User: How can an antibody hold a patch that mixes basic arginines, a couple of acids and a greasy strip of alanine, proline and leucine? The target is an SDR family NAD(P)-dependent oxidoreductase from Gryllotalpicola, and I have a starting Fv with a heavy chain (HC) and a light chain (LC).
Target sequence: MRVALVTGVTSRLRPGFAQARELGKQGYHVIIGSSERGSAELLSAELRAEGLSATPMRLDLGDTAGYTEIAAEVHRRFGRLDALVIEDGRHVKALRAALSPLLDAVPVA
Starting Fv: VH: EVQLQQSGAELVKPGASVKLSCTASGFTFTDYLMHWVKQRPEQGLEWIGRINPADGDTKYDPKFQGKATITADTSSNSAYLQLSSLTSEDTAVYYCSRDDGKLGMDYWGQGTLVTVSA VL: DIQMTQSPSSLSASLGGKVTITCKASQDMNNFIAWYQHKPGKGPRLLIHYAKNLAPGIPSRFSGSGSGRDYSFSISNLEPEDIATYYCLQLGRTSTFGGGTKLEIK

The predicted pose of the binder on its target:
Amino acid sequence: MRVALVTGVTSRLRPGFAQARELGKQGYHVIIGSSERGSAELLSAELRAEGLSATPMRLDLGDTAGYTEIAAEVHRRFGRLDALVIEDGRHVKALRAALSPLLDAVPVA
Amino acid sequence: EVQLQQSGAELVKPGASVKLSCTASGFTFTDYLMHWVKQRPEQGLEWIGRINPADGDTKYDPKFQGKATITADTSSNSAYLQLSSLTSEDTAVYYCSRDDGKLGMDYWGQGTLVTVSA
Amino acid sequence: DIQMTQSPSSLSASLGGKVTITCKASQDMNNFIAWYQHKPGKGPRLLIHYAKNLAPGIPSRFSGSGSGRDYSFSISNLEPEDIATYYCLQLGRTSTFGGGTKLEIK
């Protein structure tokens, strides 16, 4: 099953929540990343109630030292990552780099 | 106590197939990726592939595409490696291992020797 | 796919000495690297996971370091029981062993 990590999902009003729902409808397992565990739990449960595959993950984009633990957890649960949705441009490169071993190789021309 | 118990040694003829088993105990089987590794005497360790027992998702080294098929049975807590169209190059010890969730394979089975001989 | 270039392929050292083995990955692995000891007739033994973290029960004379594409593994205060072949392993979406390093004690 394809796996997507969507970050910054602190409420249903965040653009990430709508993106998470759309990815779930496309057949992804969606990891709901939020700086608050409680909101991740609630919002992932809402997607599961809609029949979608979703799990919560506490993810603080400002805690770059914690990215290694996020990468290890995605590896442990799934061994893959197929989509990464990051709403904060300041952290895109760092989080993507931490997760890069789980992504497909860059195509060669 | 985490344990991976592998099936016994196999002596098989070229062109045949063989299915090796690895039975897990002491942990929740569906929480960990399971890997298969090949060891030939002078060739070192080669990763064959892995399976996520929770959903059956597999990934293989390209060298083993078409040679190896990895499956899992959650009712028996077992992972399997099937090798097809056996040749002398398939003579090896085959290990199963558990991904430890900390970016390593921490528990290994005892290994299964497969000998392909005419 | 990801290639792992392990050096050297063989190594000879004295008891009580120190050795260092390196692995270079074809792409940034972000410490998705493990190190293994393998002796004939036994299964591989995990020594280091996540590039630098000592596995449970492993003596502190084993160590790992590195980042990006370049990783190192060291054994200090060499003992006779350290005679083995050592492997790096990348653990990303796929996995790849390095070519191995045979350690002999002279």
């Amino acid at each position: 099953m394809r796996v997507a990590l969507v970050t910054g999902v602190t409420s249903r009003l965040r653009p990430g929540f709508a993106q998470a729902r759309e990815l779930g409808k496309q057949g992804y397992h969606v990891i709901i990343g939020s700086s608050e565990r409680g909101s991740a739990e609630l919002l992932s449960a809402e997607l599961r109630a809609e029949g979608l595959s979703a799990t919560p993950m506490r993810l603080d984009l400002g805690d770059t030292a914690g990215y290694t633990e996020i990468a290890a957890e995605v590896h442990r649960r799934f061994g893959r990552l197929d989509a990464l949705v990051i709403e904060d441009g300041r952290h895109v490169k760092a989080l993507r780099a931490a997760l890069s071993p789980l992504l497909d190789a860059v195509p060669v021309a | 106590e985490v344990q991976l118990q592998q099936s016994g040694a196999e002596l098989v003829k070229p062109g045949a197939s063989v299915k090796l088993s690895c039975t897990a105990s002491g942990f929740t089987f569906t929480d960990y990726l399971m890997h298969w590794v090949k060891q030939r005497p002078e060739q070192g360790l080669e990763w064959i592939g892995r399976i996520n027992p929770a959903d059956g998702d597999t990934k293989y080294d390209p060298k083993f595409q078409g040679k190896a098929t990895i499956t899992a049975d959650t009712s028996s807590n077992s992972a399997y490696l099937q090798l097809s169209s056996l040749t002398s190059e398939d003579t090896a010890v085959y290990y199963c291992s558990r991904d430890d969730g900390k970016l390593g394979m921490d528990y290994w089975g005892q290994g299964t020797l497969v000998t392909v001989s005419a | 796919d990801i290639q792992m270039t392990q050096s050297p392929s063989s190594l000879s050292a004295s008891l009580g000495g120190k050795v260092t083995i390196t692995c270079k990955a074809s792409q940034d692995m972000n410490n998705f690297i493990a190190w293994y000891q393998h002796k004939p007739g036994k299964g591989p033994r995990l020594l280091i996971h996540y590039a630098k973290n000592l596995a449970p029960g492993i003596p502190s004379r084993f160590s790992g370091s590195g980042s990006g594409r370049d990783y190192s593994f060291s054994i200090s205060n060499l003992e006779p029981e350290d005679i083995a072949t050592y492997y790096c392993l990348q653990l990303g979406r796929t996995s790849t062993f390095g070519g191995g390093t045979k350690l002999e004690i002279k």

Reply: The problem is to satisfy charge without wetting the greasy strip. In the starting model, HC sits over the target's His75 to Arg80 stretch, with acids near the arginines. LC covers Ala71, His75 and the Ala98 to Leu102 region, and its Arg93 reaches the target's Asp82 and Asp104. Residue numbers simply count along each chain. Every structure and ranking discussed here is computed; no assay stands behind any of it.

User: Start with HC D99Q/G101R, both in CDR-H3. Is the effect on predicted affinity positive, negative or null?

Reply: Negative, by a large margin, so the starting design stays the best design so far. HC Asp99 hydrogen-bonds to the target's His75, and HC Gly101 lies lightly against Ala72 and Arg76. The variant has no reliable pose, so its new contacts are unknown. Arginine's bulk and positive charge near Arg76 may hurt, but the pair doesn't show which change is to blame.

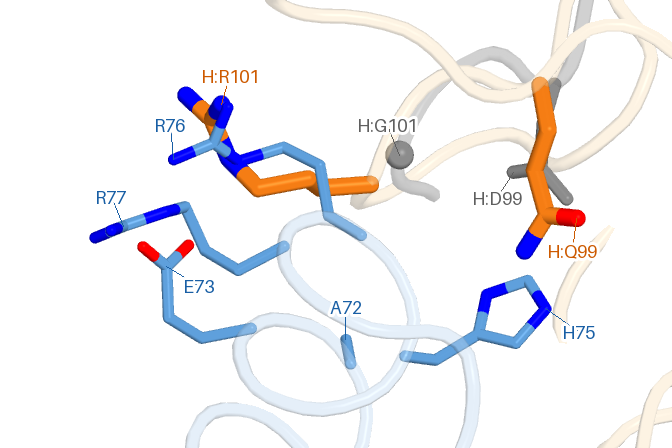
HC D99Q/G101R laid onto the earlier pose, near target residues His75 and Arg76, with old side chains gray, new ones orange and the target blue. In every panel, a dashed line is a polar contact in that particular model; only those that persist from model to model count as bonds in the text.

User: Now LC N30R/F32Y, in CDR-L1. If that variant were made, would it lose its predicted grip on the target?

Reply: Yes, its grip would plainly loosen, and neither change is kept. The side chain of LC Asn30 hydrogen-bonds to the backbone of the target's Ala98, while LC Phe32 packs against Ala71, His75, Pro101 and Leu102. The model can't place the replacements with confidence. Perhaps tyrosine's hydroxyl suits this largely greasy pocket poorly, or arginine is too large; the two effects aren't separated.

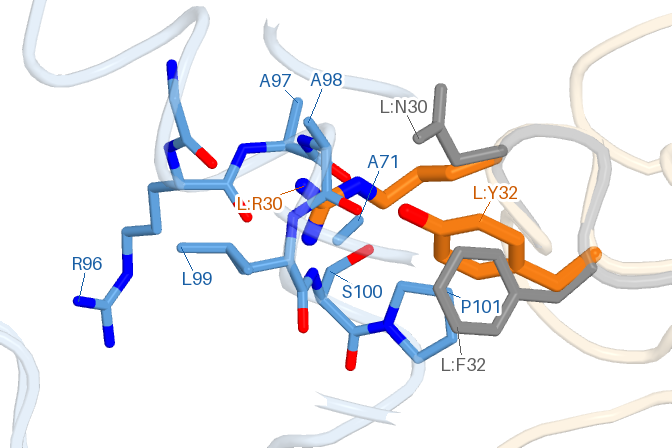
LC N30R/F32Y laid onto the earlier pose, beside target residues Ala98 and Pro101.

User: What's the effect of LC G92F, in CDR-L3, on predicted binding?

Reply: Negative. The drop is plain, and glycine stays. LC Gly92 only grazes the target, near His75, Gly79, Pro101 and Leu102. No trustworthy arrangement emerges for phenylalanine. Size is the likely reason: a bulky ring is being asked to fit where there was no side chain at all.

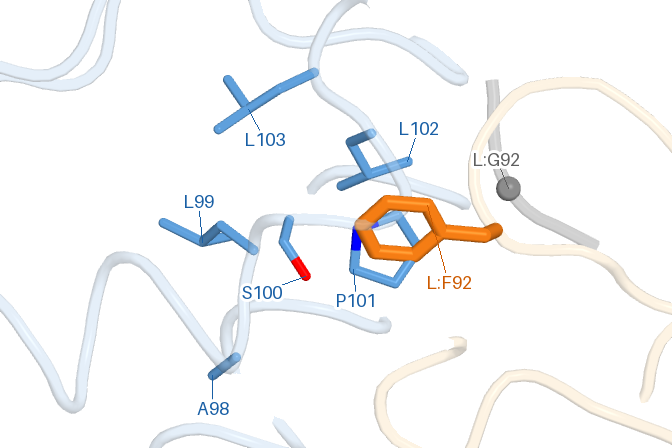
LC G92F laid onto the earlier pose, with target residues Pro101 and Leu102 nearby.

User: Take HC L103E with LC L91E, one in each chain's third CDR. Is the effect on predicted affinity positive, negative or null?

Reply: Negative, and strongly so; the best design so far is unchanged. HC Leu103 packs on the target's Ala72 and His75. LC Leu91 also packs on His75 and hydrogen-bonds to it through its own backbone. Neither glutamate gets a dependable pose. Putting two charges into greasy contacts probably costs more than it returns, though the variant can't say which one matters more.

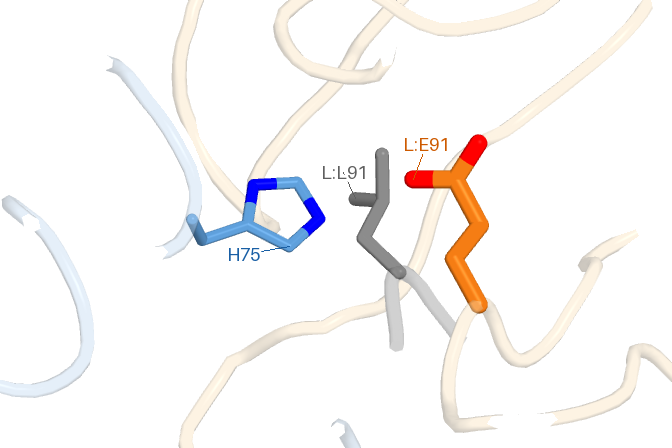
LC L91E, from the paired variant, facing target residue His75.

User: HC L33D places an acid in CDR-H1, close to Arg76. Would that variant lose its predicted grip?

Reply: Yes, its grip would loosen badly, so leucine is retained. HC Leu33 lightly touches the target's His75, Arg76, Phe78 and Gly79. With aspartate, the interface is no longer modelled with confidence. An acid near an arginine sounds attractive, but this spot also borders Phe78, and the cost of burying a charge there may outweigh any attraction.

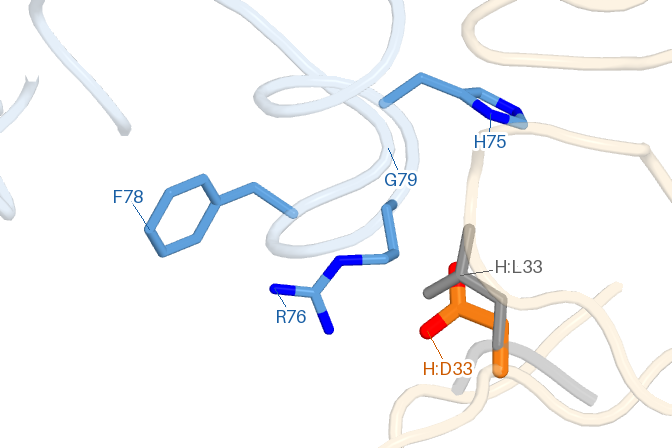
HC L33D laid onto the earlier pose, among target residues Arg76 and Phe78.

User: And LC L91T, a single change in CDR-L3? What's its effect on predicted binding?

Reply: Negative. The loss is large, and the change is dropped. LC Leu91 gives the target's His75 both greasy packing and a backbone hydrogen bond. Threonine has a backbone too, yet no confident pose survives. The likeliest reason is that its smaller, more polar side chain fills the contact less well.

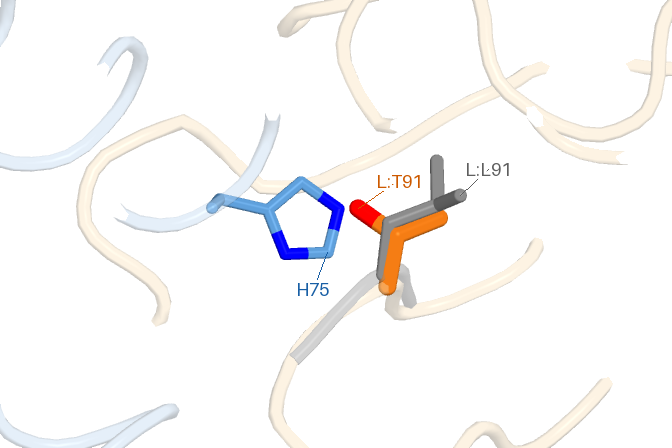
LC L91T opposite target residue His75.

User: Consider HC L33M/D57Y, in CDR-H1 and CDR-H2. Is the effect on predicted affinity positive, negative or null?

Reply: Negative, by a plain margin; neither change is carried forward. HC Leu33 has its light contacts around Phe78, while HC Asp57 forms a salt bridge with the target's Arg80 and packs on it. The replacements' contacts can't be read reliably. Tyrosine has no negative charge to offer Arg80, which may explain the drop, but L33M could contribute as well.

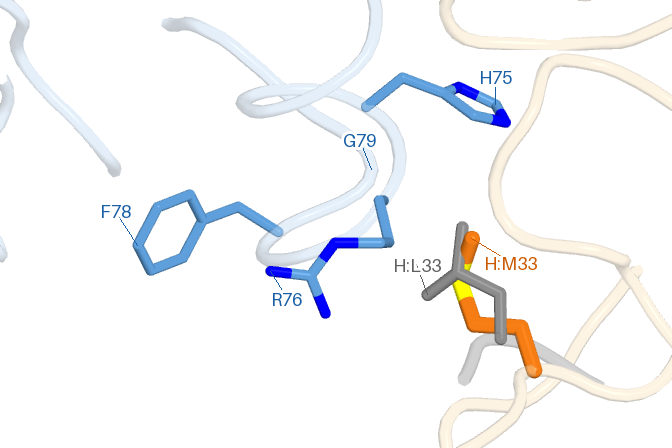
HC L33M, from the paired variant, near target residues Arg76 and Phe78.

User: Next, HC D31E with LC N30F, both in first CDRs. Would this variant lose its predicted grip?

Reply: Yes, its grip would loosen greatly, and both original residues remain. HC Asp31 hydrogen-bonds to the target's Arg76 through its backbone, and LC Asn30 bonds to the backbone of Ala98 through its side chain. The model settles on no clear replacement for either. Phenylalanine's side chain can't make a hydrogen bond like asparagine's, a possible cause, but D31E is not cleared.

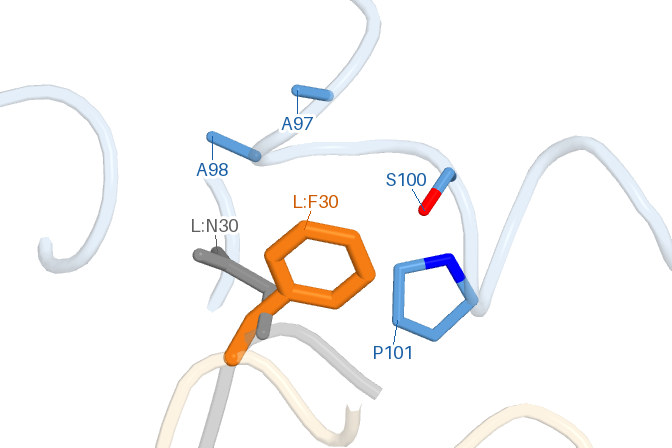
LC N30F, from the paired variant, by target residues Ala98 and Pro101.

User: What about HC D99E with LC F32W, for predicted binding?

Reply: Positive. The gain is plain, and both changes enter the best design so far. HC Glu99 keeps the hydrogen bond to the target's His75 and now packs on it. LC Trp32 packs on Ala71, Ala72 and Pro101, giving up Phe32's contacts with His75 and Leu102. Elsewhere, HC Lys102 gains a salt bridge with Glu69, while HC Leu103 loses its packing on His75. Both new side chains are larger but keep the old character, acid and aromatic, which may help; the credit can't be divided.

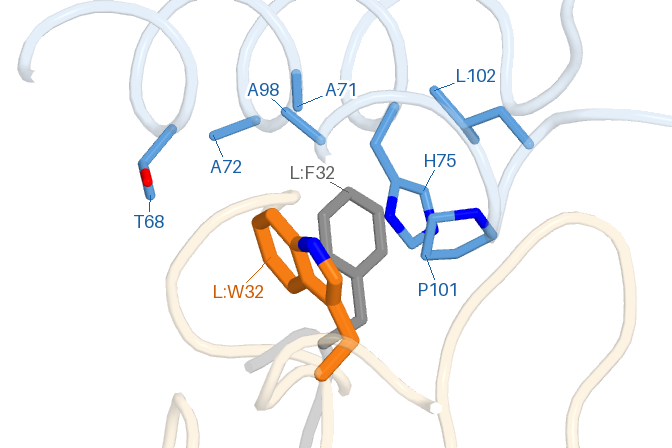
LC F32W, from the paired variant, against target residues Ala71, Ala72 and Pro101.

User: From that design, try HC Y32F/D57E. Is the effect on predicted affinity positive, negative or null?

Reply: Negative, by a large margin, so both are discarded. HC Tyr32 packs on the target's Arg76, and HC Asp57 holds Arg80 in a salt bridge. No firm contacts can be assigned to the new pair. Phenylalanine keeps the ring and glutamate keeps the charge, so the contacts don't explain so heavy a loss. Glutamate's extra length is one possibility.

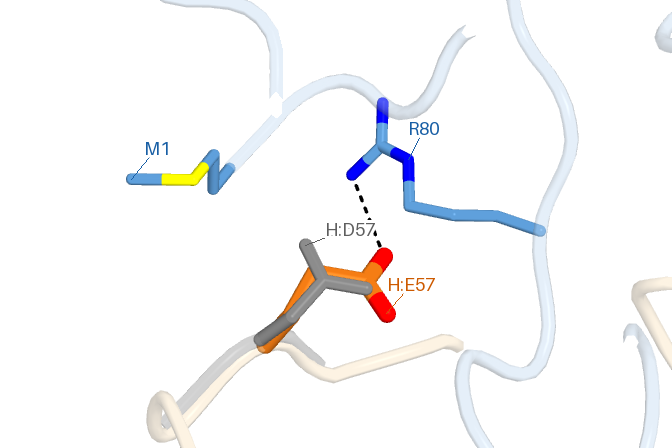
HC D57E, from the paired variant, near target residue Arg80.

User: LC Q27L sits in CDR-L1. Would that variant lose its predicted grip?

Reply: No, its grip stays about the same, and the best design so far keeps glutamine. Neither LC Gln27 nor its leucine replacement has a steady contact with the target. That probably explains the indifference: the side chain is too far out of the interface for its polarity to count.

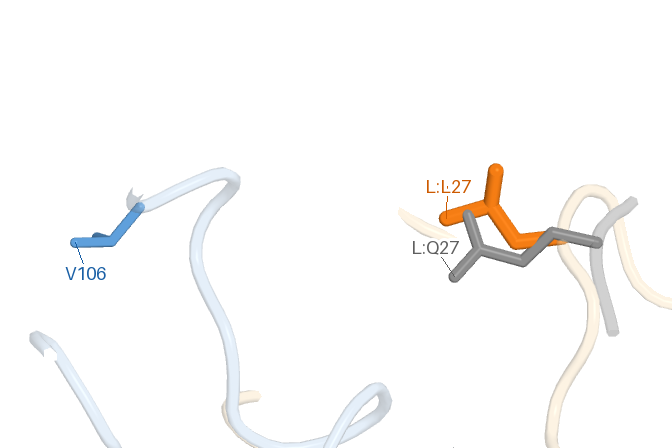
LC Q27L, with target residue Val106 the nearest drawn.

User: Also in CDR-L1, what does LC M29R do to predicted binding?

Reply: Positive. The improvement is large, and arginine is carried forward. Oddly, LC residue 29 only brushes the target's Pro101 both before and after. Elsewhere, HC Asp31 gains a salt bridge with Arg77, while HC Arg50 loses its hydrogen bond to the backbone of Gly79. These contacts don't account for the size of the gain. A positive charge in the general area of the target's acids may help, but that is only a guess.

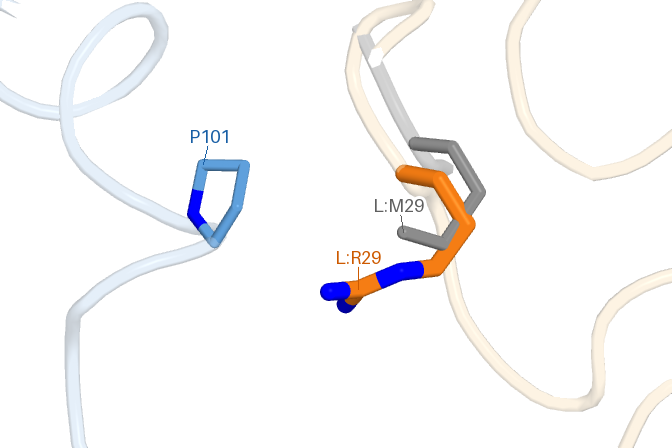
LC M29R beside target residue Pro101.

User: With Arg29 in place, consider HC D100E and LC Q27V. Is the effect on predicted affinity positive, negative or null?

Reply: Negative, plainly, and neither is adopted. HC residue 100 lightly touches the target's Arg76 as either acid, and LC Val27 gives up a faint contact with Ala105. HC Asp31 loses its salt bridge with Arg77, yet HC Leu33 gains packing on Gly79 and HC Asp57 a hydrogen bond to the backbone of Met1. With gains and losses this mixed, the contacts offer no clear reason.

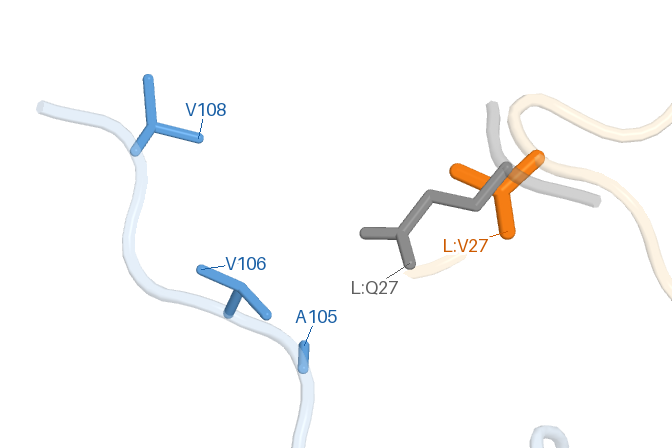
LC Q27V, from the paired variant, around target residues Ala105 and Val106.

User: Now HC D100W with LC N30R. Would that variant lose its predicted grip?

Reply: Yes, its grip would loosen a great deal; both changes are rejected. HC Asp100 lies near the target's Arg76, and LC Asn30 now hydrogen-bonds to the backbone of Ala97. The new side chains can't be positioned with any certainty. Tryptophan is bulky and removes a negative charge near Arg76, a plausible problem, but N30R may share the blame.

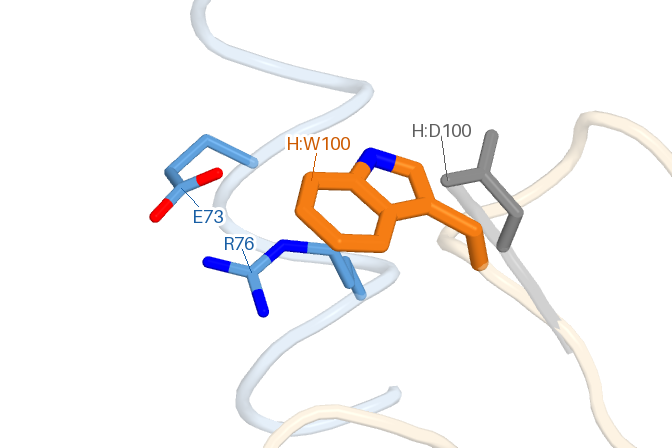
HC D100W, from the paired variant, laid onto the earlier pose near target residue Arg76.

User: What's the effect of HC N52Y, in CDR-H2, on predicted binding?

Reply: Negative. The loss is large, and asparagine is kept. The side chain of HC Asn52 hydrogen-bonds to the backbone of the target's Arg77. Tyrosine yields no believable pose. It can still form hydrogen bonds, so its much greater size is the likelier obstacle.

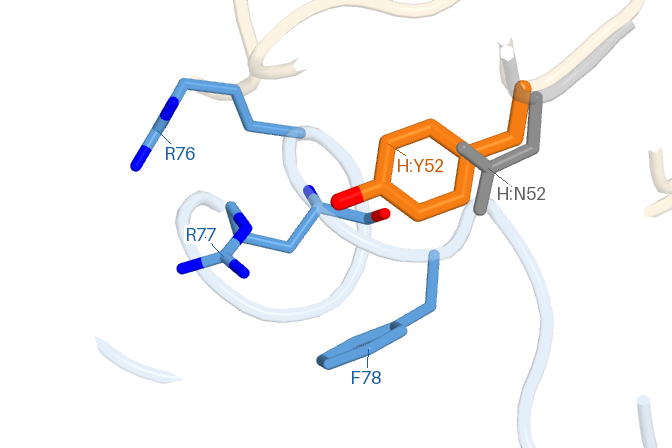
HC N52Y laid onto the earlier pose, by target residues Arg77 and Phe78.

User: HC D55L, also in CDR-H2, swaps an acid for a greasy side chain. Is the effect on predicted affinity positive, negative or null?

Reply: Negative, by a plain margin, so aspartate stays. HC Asp55 hydrogen-bonds to the backbone of the target's Met1. Leucine loses that bond and packs on His29 and Phe78 instead. HC Leu33 also gains packing on Phe78, and HC Arg50 regains its bond to the backbone of Gly79. The added contacts apparently don't repay the lost polar one.

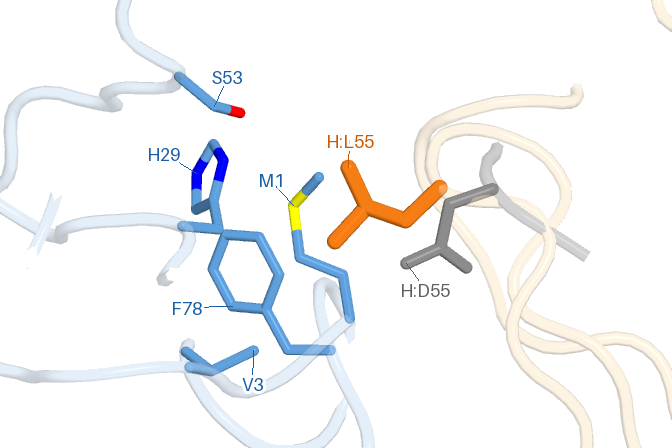
HC D55L near target residues Met1, His29 and Phe78.

User: Then HC Y32N/E99Q, in CDR-H1 and CDR-H3. Would that variant lose its predicted grip?

Reply: No, its grip would tighten plainly, and both changes join the best design so far. HC Asn32 hydrogen-bonds to the target's Arg76 while still packing on it. HC Gln99 loses the bond to His75 but packs on His75 and Arg76. HC Leu33 gains a backbone hydrogen bond to Arg76 and packing on Phe78 and Gly79. Two salt bridges disappear: HC Asp31 with Arg77 and HC Lys102 with Glu69. Asparagine's polar side chain may suit Arg76 better than tyrosine's, though the changes aren't tested apart.

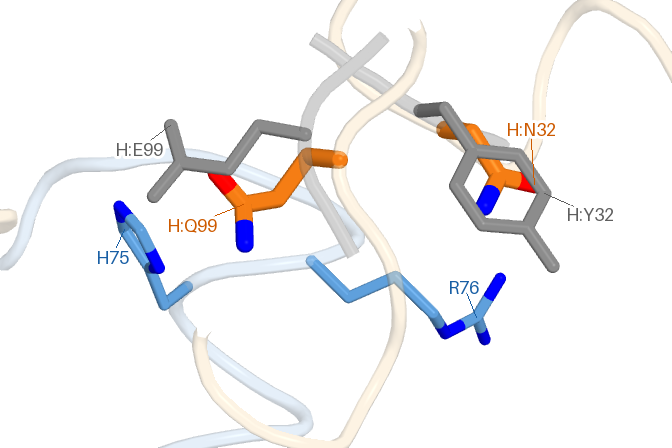
HC Y32N/E99Q against target residues His75 and Arg76.

User: What's the effect of LC G92R/R93S, in CDR-L3, on predicted binding?

Reply: Negative. The loss is large, and neither change is kept. LC Gly92 makes a backbone hydrogen bond to the target's His75. LC Arg93 forms a salt bridge with Asp82 and hydrogen-bonds to the backbones of Leu81 and Leu102, despite lying close to the like-charged Arg80. The replacements have no settled contacts. Serine can't supply the lost positive charge, a likely factor, but G92R may add to the harm.

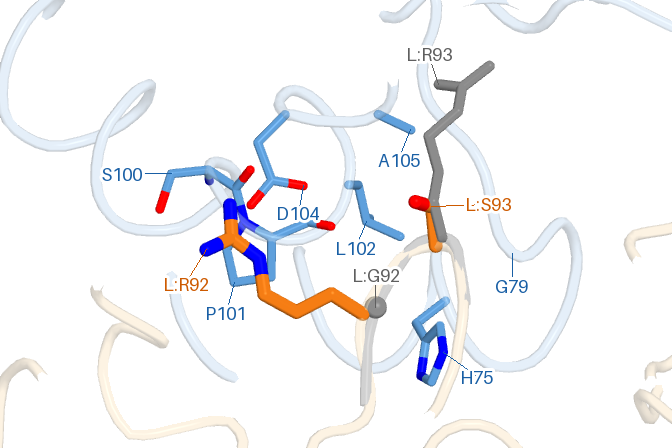
LC G92R/R93S laid onto the earlier pose, near target residues Asp82 and Leu102.

User: So which design ends up on top, and how does it differ from the start?

Reply: The best is the variant that added HC Y32N/E99Q. Relative to the start it carries HC Y32N and D99Q, with LC M29R and F32W, and it is predicted to bind far better. In its confident model, LC Arg29 forms a salt bridge with the target's Asp104.
Final Fv: VH: EVQLQQSGAELVKPGASVKLSCTASGFTFTDNLMHWVKQRPEQGLEWIGRINPADGDTKYDPKFQGKATITADTSSNSAYLQLSSLTSEDTAVYYCSRQDGKLGMDYWGQGTLVTVSA VL: DIQMTQSPSSLSASLGGKVTITCKASQDRNNWIAWYQHKPGKGPRLLIHYAKNLAPGIPSRFSGSGSGRDYSFSISNLEPEDIATYYCLQLGRTSTFGGGTKLEIK

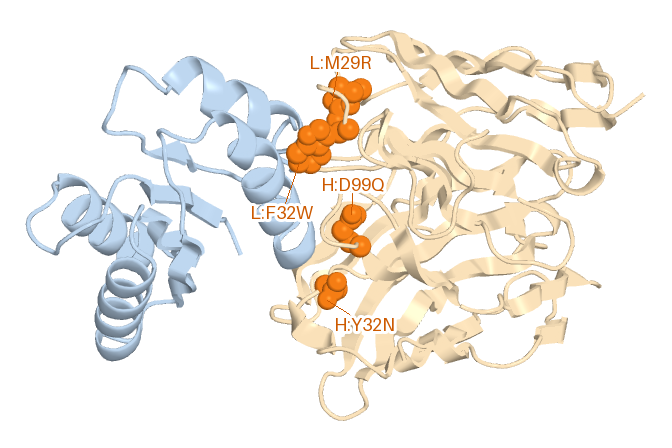
The whole final complex, target pale blue and binder pale orange, with side chains that differ from the start as orange spheres.

User: What does this target want from a binder?

Reply: The predictions favor a greasy center with polar, well-matched edges. In LC, keep leucine at 91, since threonine alone fails badly, and a large aromatic at 32, where tryptophan arrives in a winning pair. Keep glycine at 92, where phenylalanine alone hurts. Arginine at 29 is the clearest single gain, and Arg93 looks valuable for the target's Asp82, though it was only tested alongside G92R. Asn30 also looks worth keeping, but every change there came with another.

In HC, the predictions favor Asn52 and Asp55 for their bonds to the target's backbone, and leucine at 33 rather than a buried acid. Asp57 suits Arg80, though its replacements were tested only in pairs. Asparagine at 32 and glutamine at 99 do well together beside Arg76 and His75. Glutamine also appeared in the losing D99Q/G101R pair, so its value may depend on its surroundings.

Avoid charges in the greasy contacts, bulk at LC Gly92 or HC Asn52, and trading Asp55's polar bond for grease. LC position 27 offers little: leucine there changes nothing.